The starting design is a 73-residue minibinder that rests two helices and their connecting loop against ribosome-binding factor A from Lentisphaerota.

Target sequence: MAVDRLKRVNELLRRELSRVFEVLVNPECQSLVTITDVRVAPDLRDATVFVSVYGDEQASQAVLALLAKKRSQIQHAMSRKVILKYTPRLRFELDQTAAKADRVMAILESLQLEEGGERAPAEPKTATGDDLA

Starting binder sequence: SNEERAQAREDLKILVTIILIREHIKKYGYIEKGSVVRFVNRLKAKASKKIRPIIDEMIEYLAKLIDEVERQQ

Here is the predicted structure of the unmutated complex.
Amino acid sequence: MAVDRLKRVNELLRRELSRVFEVLVNPECQSLVTITDVRVAPDLRDATVFVSVYGDEQASQAVLALLAKKRSQIQHAMSRKVILKYTPRLRFELDQTAAKADRVMAILESLQLEEGGERAPAEPKTATGDDLA
Amino acid sequence: SNEERAQAREDLKILVTIILIREHIKKYGYIEKGSVVRFVNRLKAKASKKIRPIIDEMIEYLAKLIDEVERQQ
Repeated sequence: MAVDRLKRVNELLRRELSRVFEVLVNPECQSLVTITDVRVAPDLRDATVFVSVYGDEQASQAVLALLAKKRSQIQHAMSRKVILKYTPRLRFELDQTAAKADRVMAILESLQLEEGGERAPAEPKTATGDDLA
Repeated sequence: SNEERAQAREDLKILVTIILIREHIKKYGYIEKGSVVRFVNRLKAKASKKIRPIIDEMIEYLAKLIDEVERQQ
């Protein structure tokens, strides 16, 4: 019963924080900041918010800095929508398990660059002096 | 040319990013449509003109997907 209540609180907070992020966070970023998980401590005094960031590699550090700067505003906005015994203090962490576009791109580039890379090369297939133009 | 290859790489990265956002929506279900649409429009601005219509179609698809996921839970 207590575990089910914490799971419900976690999911409620995830949903409401996503709405808060739409207003307070995402308009100020060139990246997309999403919440993948929320874990509230059993005493409801602390919560860890796991985020994924879609953007360049350096966007993640800028997002964490922005979240830290806006922590009080985010907590206040959340508390207006969610009534709990305590307003938990939020800690923001990157979700390390999320797939990243830059990682996918690096893998693709390592494969294509080593193979000489061109799927439909304009030069080699018409490797005559008169080029088809 | 190096400029054409750089643009092709950027276009591919944009499309990969949009696909990863689709997978996030399917997995987690709790994402605000406004945030997604705003971000993908920023990506479109960096894209070559030839793929911008494809990105527009992907935006419409993502918006419908978000609505569908929210309707289910």

Every structure here is modelled and every binding outcome predicted, rather than measured.

On binder helix 1, L12, V16 and L20 cover a largely nonpolar patch between target A99 and M105, while R9 and K13 form salt bridges with target E109 and D102. The binder's loop runs along the target helix bearing R15, R19 and E22. On helix 2, binder F39 lies against target Q30, S31, L32 and Y54.

Each step edits the binder and is compared with the best design so far. Only improvements are carried forward.

## Step 1: R9P

Problem: What does R9P, in helix 1, do to predicted binding?

Solution: It changes little. The salt bridge to target E109 disappears, and proline only grazes target M105, suggesting that this bridge is dispensable.

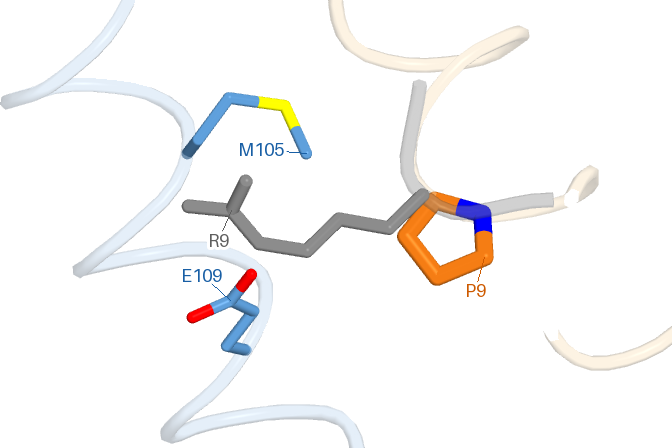
R9P beside target M105 and E109, with the old side chain gray, the new one orange and target residues blue. Each close-up shows one of several predicted models, with close polar atoms joined by dashes; the discussion ignores those that don't recur across predictions.

## Step 2: E32Q

Problem: How does the loop edit E32Q fare?

Solution: The design is predicted to bind better, and E32Q is kept. Binder E32 places a negative charge near target E22. Glutamine, similar in size but neutral, stays against E22 while losing contact with target R19. Relief of repulsion is the likely benefit.

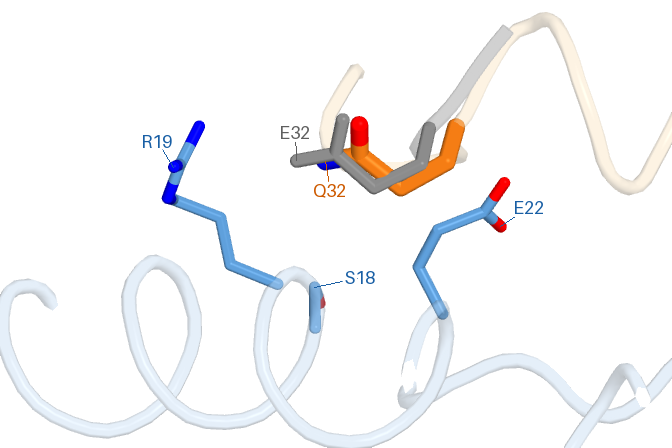
E32Q with target S18, R19 and E22.

## Step 3: V16M

Problem: What follows from V16M in helix 1?

Solution: Predicted binding is worse. Methionine meets target A101 and V104 just as valine does, but binder K13 loses contact with target M105. The longer, more flexible chain may fit this patch less neatly.

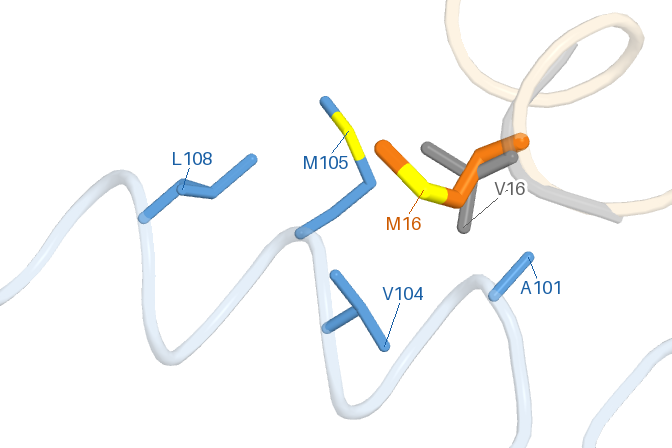
V16M with target A101, V104 and M105.

## Step 4: R9E+I21L+S35R

Problem: What is the effect of R9E+I21L+S35R, spanning both helices?

Solution: This variant is predicted to bind far worse. It cannot be placed reliably on the target, so its contacts are unknown. Glutamate could repel target E109, leucine could alter the fit against target L32 and Y54, and arginine could disrupt serine's hydrogen bond to target E22. No single edit can be blamed.

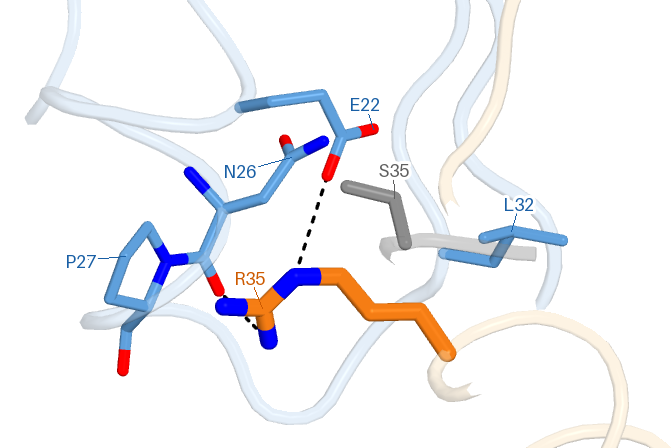
S35R with target E22, N26 and P27.

## Step 5: R9K

Problem: How does R9K in helix 1 compare?

Solution: The prediction is about the same. Lysine retains the positive charge and the salt bridge to target E109, and giving up arginine's contact with target M105 appears to cost little.

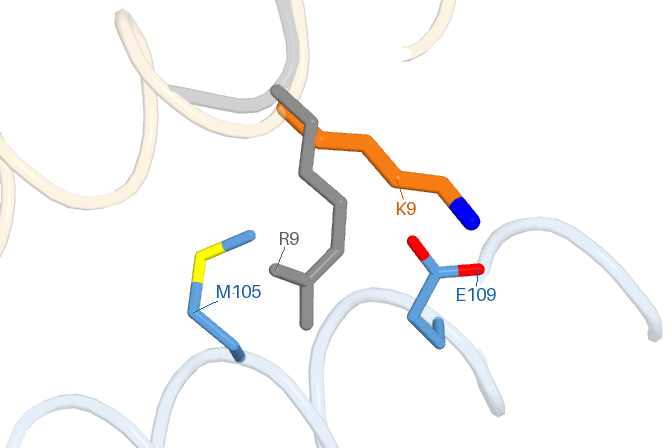
R9K with target M105 and E109.

## Step 6: V16W+H24W+Y30D

Problem: What happens with V16W+H24W+Y30D, in helix 1 and the loop?

Solution: Far worse binding is predicted, with no dependable model of the complex. Two tryptophans may crowd the sites at target A101, V104 and T34. Aspartate also removes a tyrosine that hydrogen bonds to target E11 and R15, and could repel E11. These possible causes cannot be separated.

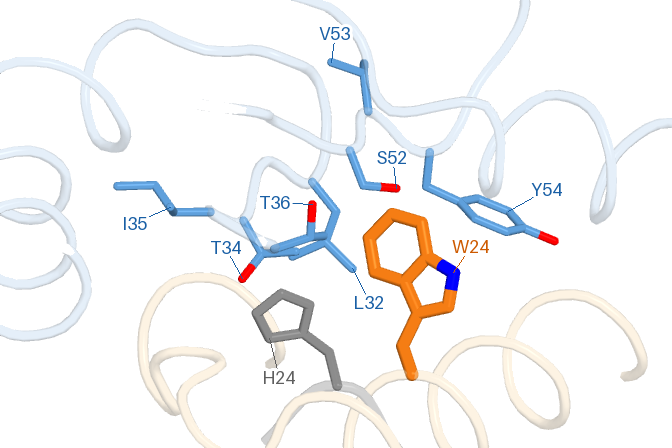
H24W with target T34, T36 and Y54.

## Step 7: T17F

Problem: What does T17F in helix 1 do?

Solution: The design is predicted to bind worse. Threonine only brushes target Y54 and A101, whereas phenylalanine lies against both and G55. Elsewhere, binder K13 loses its salt bridge to target D102, and binder L20 and S35 part from target K100 and N26. Accommodating the ring may disturb the wider fit.

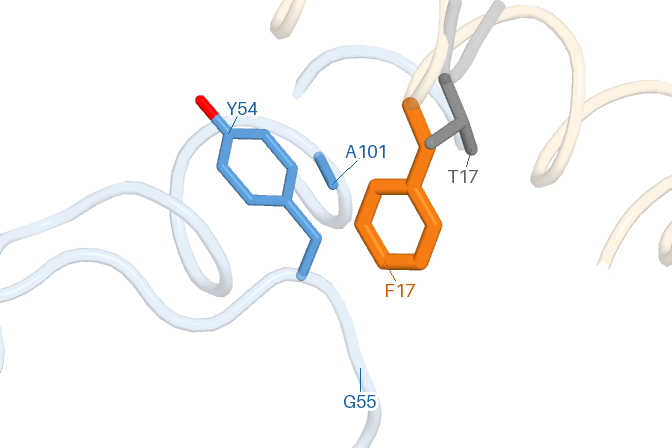
T17F with target Y54, G55 and A101.

## Step 8: V16I+Q32E+G34K

Problem: How does V16I+Q32E+G34K, across both helices and the loop, fare?

Solution: Predicted binding holds roughly steady. Isoleucine adds contact with target M105, glutamate stays against target E22, and lysine, like glycine, finds no lasting partner. Since Q32E reverses an earlier improvement, the other edits may be compensating.

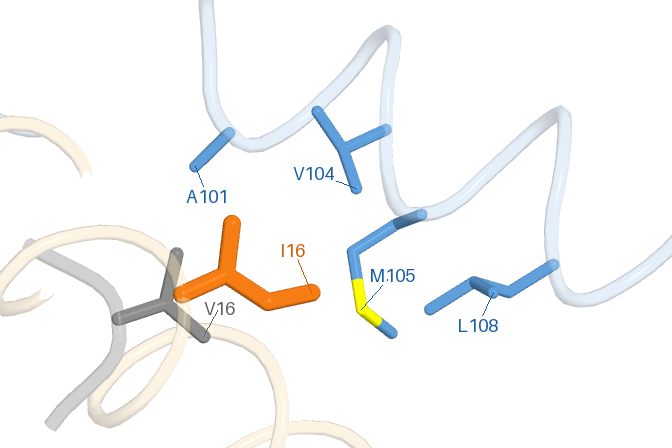
V16I with target A101, V104 and M105.

## Step 9: R38K

Problem: What comes of R38K in helix 2?

Solution: The design is predicted to bind about equally well. In the best design so far, arginine only skims target N26 and P27, so little seems lost when lysine makes no consistent contact.

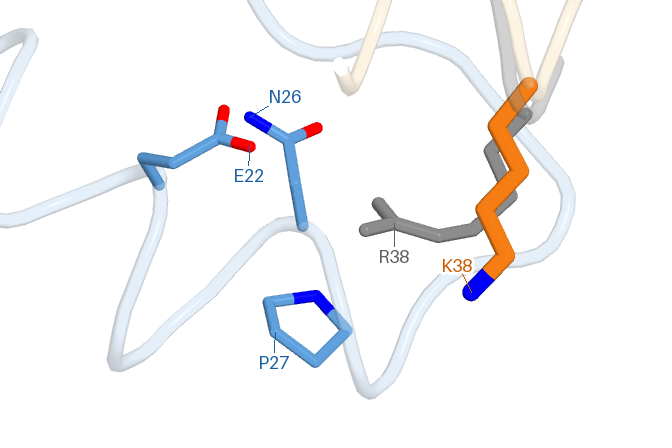
R38K with target E22, N26 and P27.

## Step 10: V16L+T17V+R42L

Problem: What does V16L+T17V+R42L, on the two helices, do?

Solution: The prediction worsens. Binder L16 gains contact with target M105, and V17 remains marginal. Leucine at 42 cannot make arginine's hydrogen bonds to target Q30 and the C29 backbone. That loss is a plausible cause, though it is not isolated.

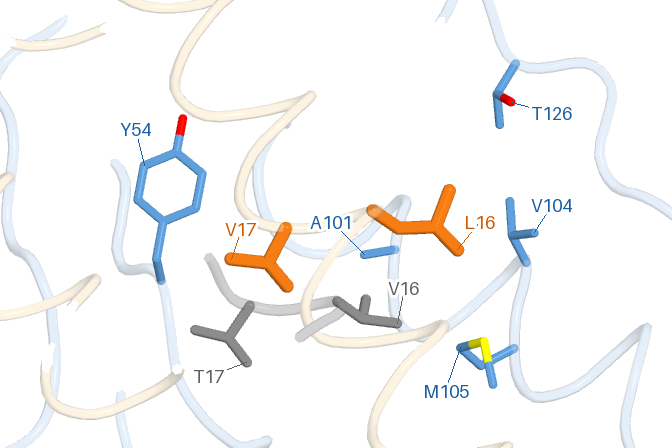
V16L+T17V with target Y54, A101, V104 and M105.

## Step 11: R9L+V16I+Q32E

Problem: How does R9L+V16I+Q32E, in helix 1 and the loop, compare?

Solution: It is predicted to bind worse, and the binder shifts on the target. Leucine touches target E109 without a salt bridge, isoleucine trades target A101 for M105, and glutamate returns negative charge near target E22. Poorer charge pairing may contribute.

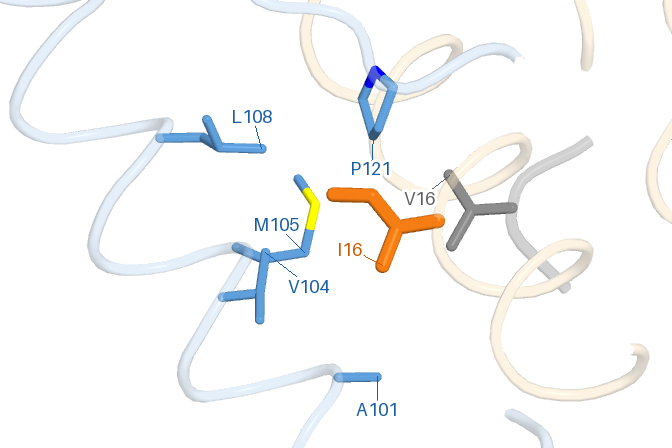
V16I with target A101, V104, M105 and L108.

## Step 12: E23D+K26L+G34P

Problem: What follows from E23D+K26L+G34P, on either side of the loop?

Solution: The design is predicted to bind far better, and all three edits are kept. Unlike glycine, binder P34 rests against target E22, and binder H24 gains a hydrogen bond to target T34. Proline may also stiffen the start of helix 2. Binder positions 23 and 26 have no lasting target contact before or after, but could act through the fold, so the credit belongs to the combination.

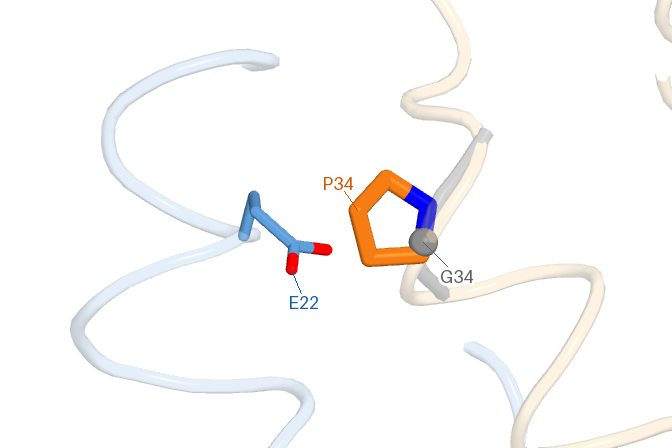
G34P with target E22.

## Step 13: R9K+Q32E+P34G

Problem: What is the effect of R9K+Q32E+P34G, across both helices and the loop?

Solution: Predicted binding is far worse. Glycine gives up proline's contact with target E22, glutamate brings like charge near that residue, and lysine misses the bridge to target E109. Hydrogen bonds to target T34 and E11 also vanish. Since R9K alone changes little in step 5, the edits around E22 are the likelier causes.

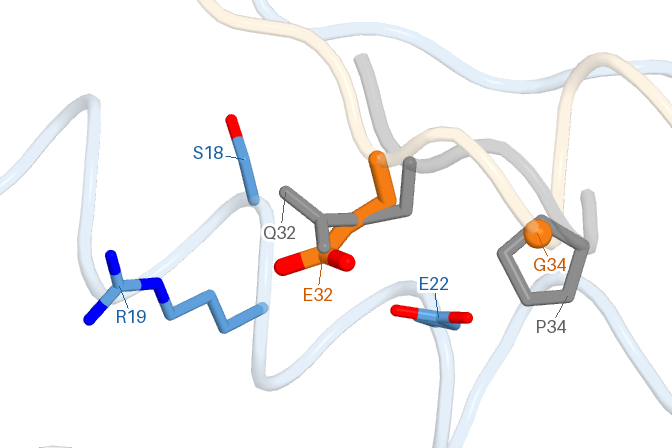
Q32E+P34G with target S18, R19 and E22.

## Step 14: L20E

Problem: How does L20E in helix 1 fare?

Solution: This design is predicted to bind far worse. Leucine nestles among target A99, K100, A101 and V104. Glutamate hydrogen bonds to the A101 backbone but loses A99 and V104. That bond probably cannot repay the cost of partly burying a charge and losing nonpolar contact.

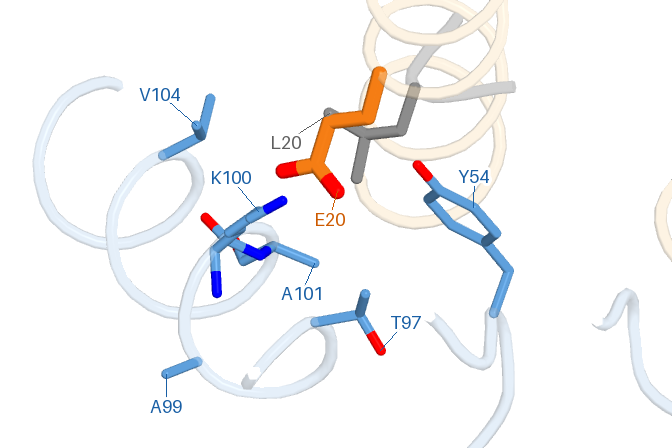
L20E with target A99, K100, A101 and V104.

## Step 15: R9K

Problem: What does R9K do alone, now that E23D+K26L+G34P is in place?

Solution: The prediction hardly moves. As in step 5, lysine pairs with target E109 and lets go of target M105, consistent with a tolerant position.

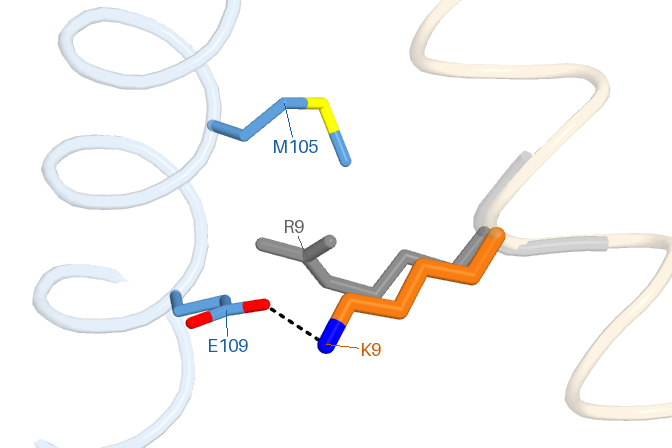
R9K beside target M105 and E109.

## Step 16: V40A

Problem: What happens with V40A in helix 2?

Solution: About the same binding is predicted. Neither valine nor alanine consistently reaches the target, which probably explains why trimming this side chain matters little.

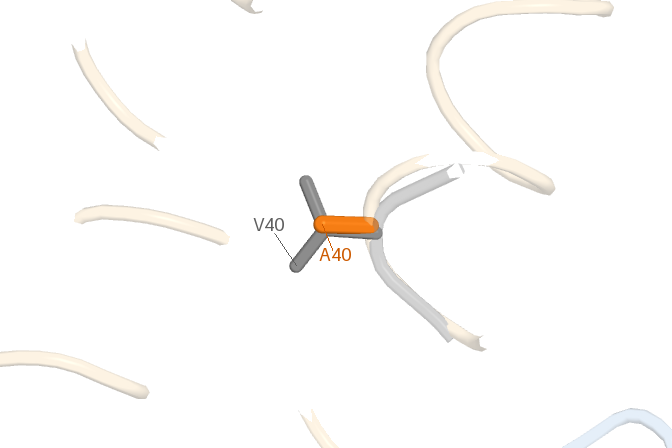
V40A, with no target residue close enough to draw.

## Step 17: F39I

Problem: How does F39I in helix 2 compare?

Solution: The variant is predicted to bind far worse. Isoleucine keeps contact with target S31 and L32 but loses Q30, Y54 and G55. Farther away, binder Y30 parts from target E11 and R14. The broad aromatic ring seems to span a surface that a shorter, branched chain cannot.

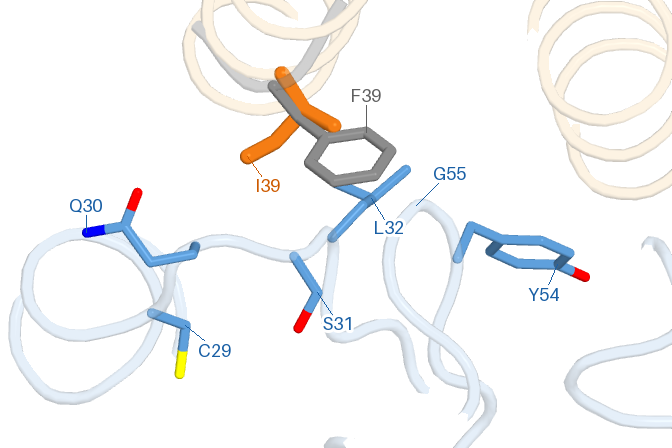
F39I with target Q30, S31, L32, Y54 and G55.

## Step 18: K13H

Problem: What comes of K13H in helix 1?

Solution: Worse binding is predicted. Histidine preserves the contacts with target A101 and M105, but the salt bridge to target D102 becomes a hydrogen bond. Being mostly uncharged, histidine is probably a poorer partner for aspartate.

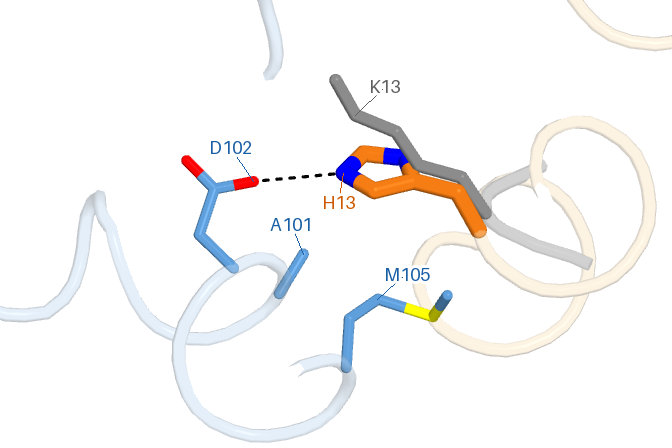
K13H with target A101, D102 and M105.

## Step 19: V16I+Q32R+P34K

Problem: What does V16I+Q32R+P34K, across both helices and the loop, do?

Solution: It is predicted to bind far worse. Isoleucine adds target M105, and binder R32 makes a backbone hydrogen bond with target E22, but lysine loses proline's contact there. Hydrogen bonds to target T34 and E11 disappear, as in step 13. Both steps remove P34, which implicates that loss without isolating it.

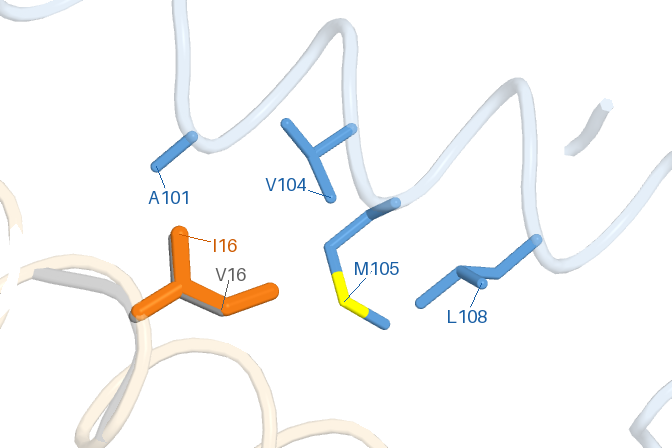
V16I with target A101, V104 and M105, the old binder overlaid on the new pose.

## The resulting design

The best design overall comes from step 12. It carries E23D+K26L+E32Q+G34P and is predicted to bind far better than the start, with a confidently modelled interface.

Final binder sequence: SNEERAQAREDLKILVTIILIRDHILKYGYIQKPSVVRFVNRLKAKASKKIRPIIDEMIEYLAKLIDEVERQQ

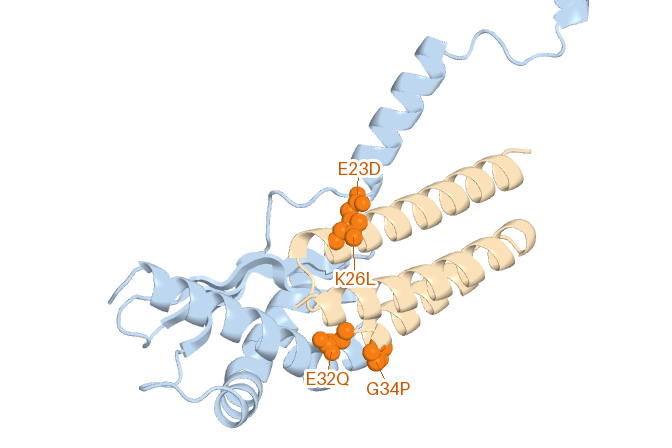
The whole final complex, with the target pale blue, the binder pale orange and side chains that differ from the start as orange spheres.

## What this target wants

The predictions favor a nonpolar core: leucine at binder position 20 and compact valine at 16 against target A101 and V104, with phenylalanine at 39 reaching across target L32 and Y54. They also favor lysine at 13 opposite target D102. Near target E22, they prefer neutral glutamine at binder position 32 and, on the evidence of combined edits, proline at 34. Binder H24, Y30, S35 and R42 supply hydrogen bonds that look worth preserving, though none is tested alone. Positions 9, 38 and 40 tolerate the single edits tried.

The predictions disfavor a negative charge at binder position 20 or facing target E22, methionine at 16, a bulky ring at 17, and losing either the positive charge at 13 or the aromatic ring at 39.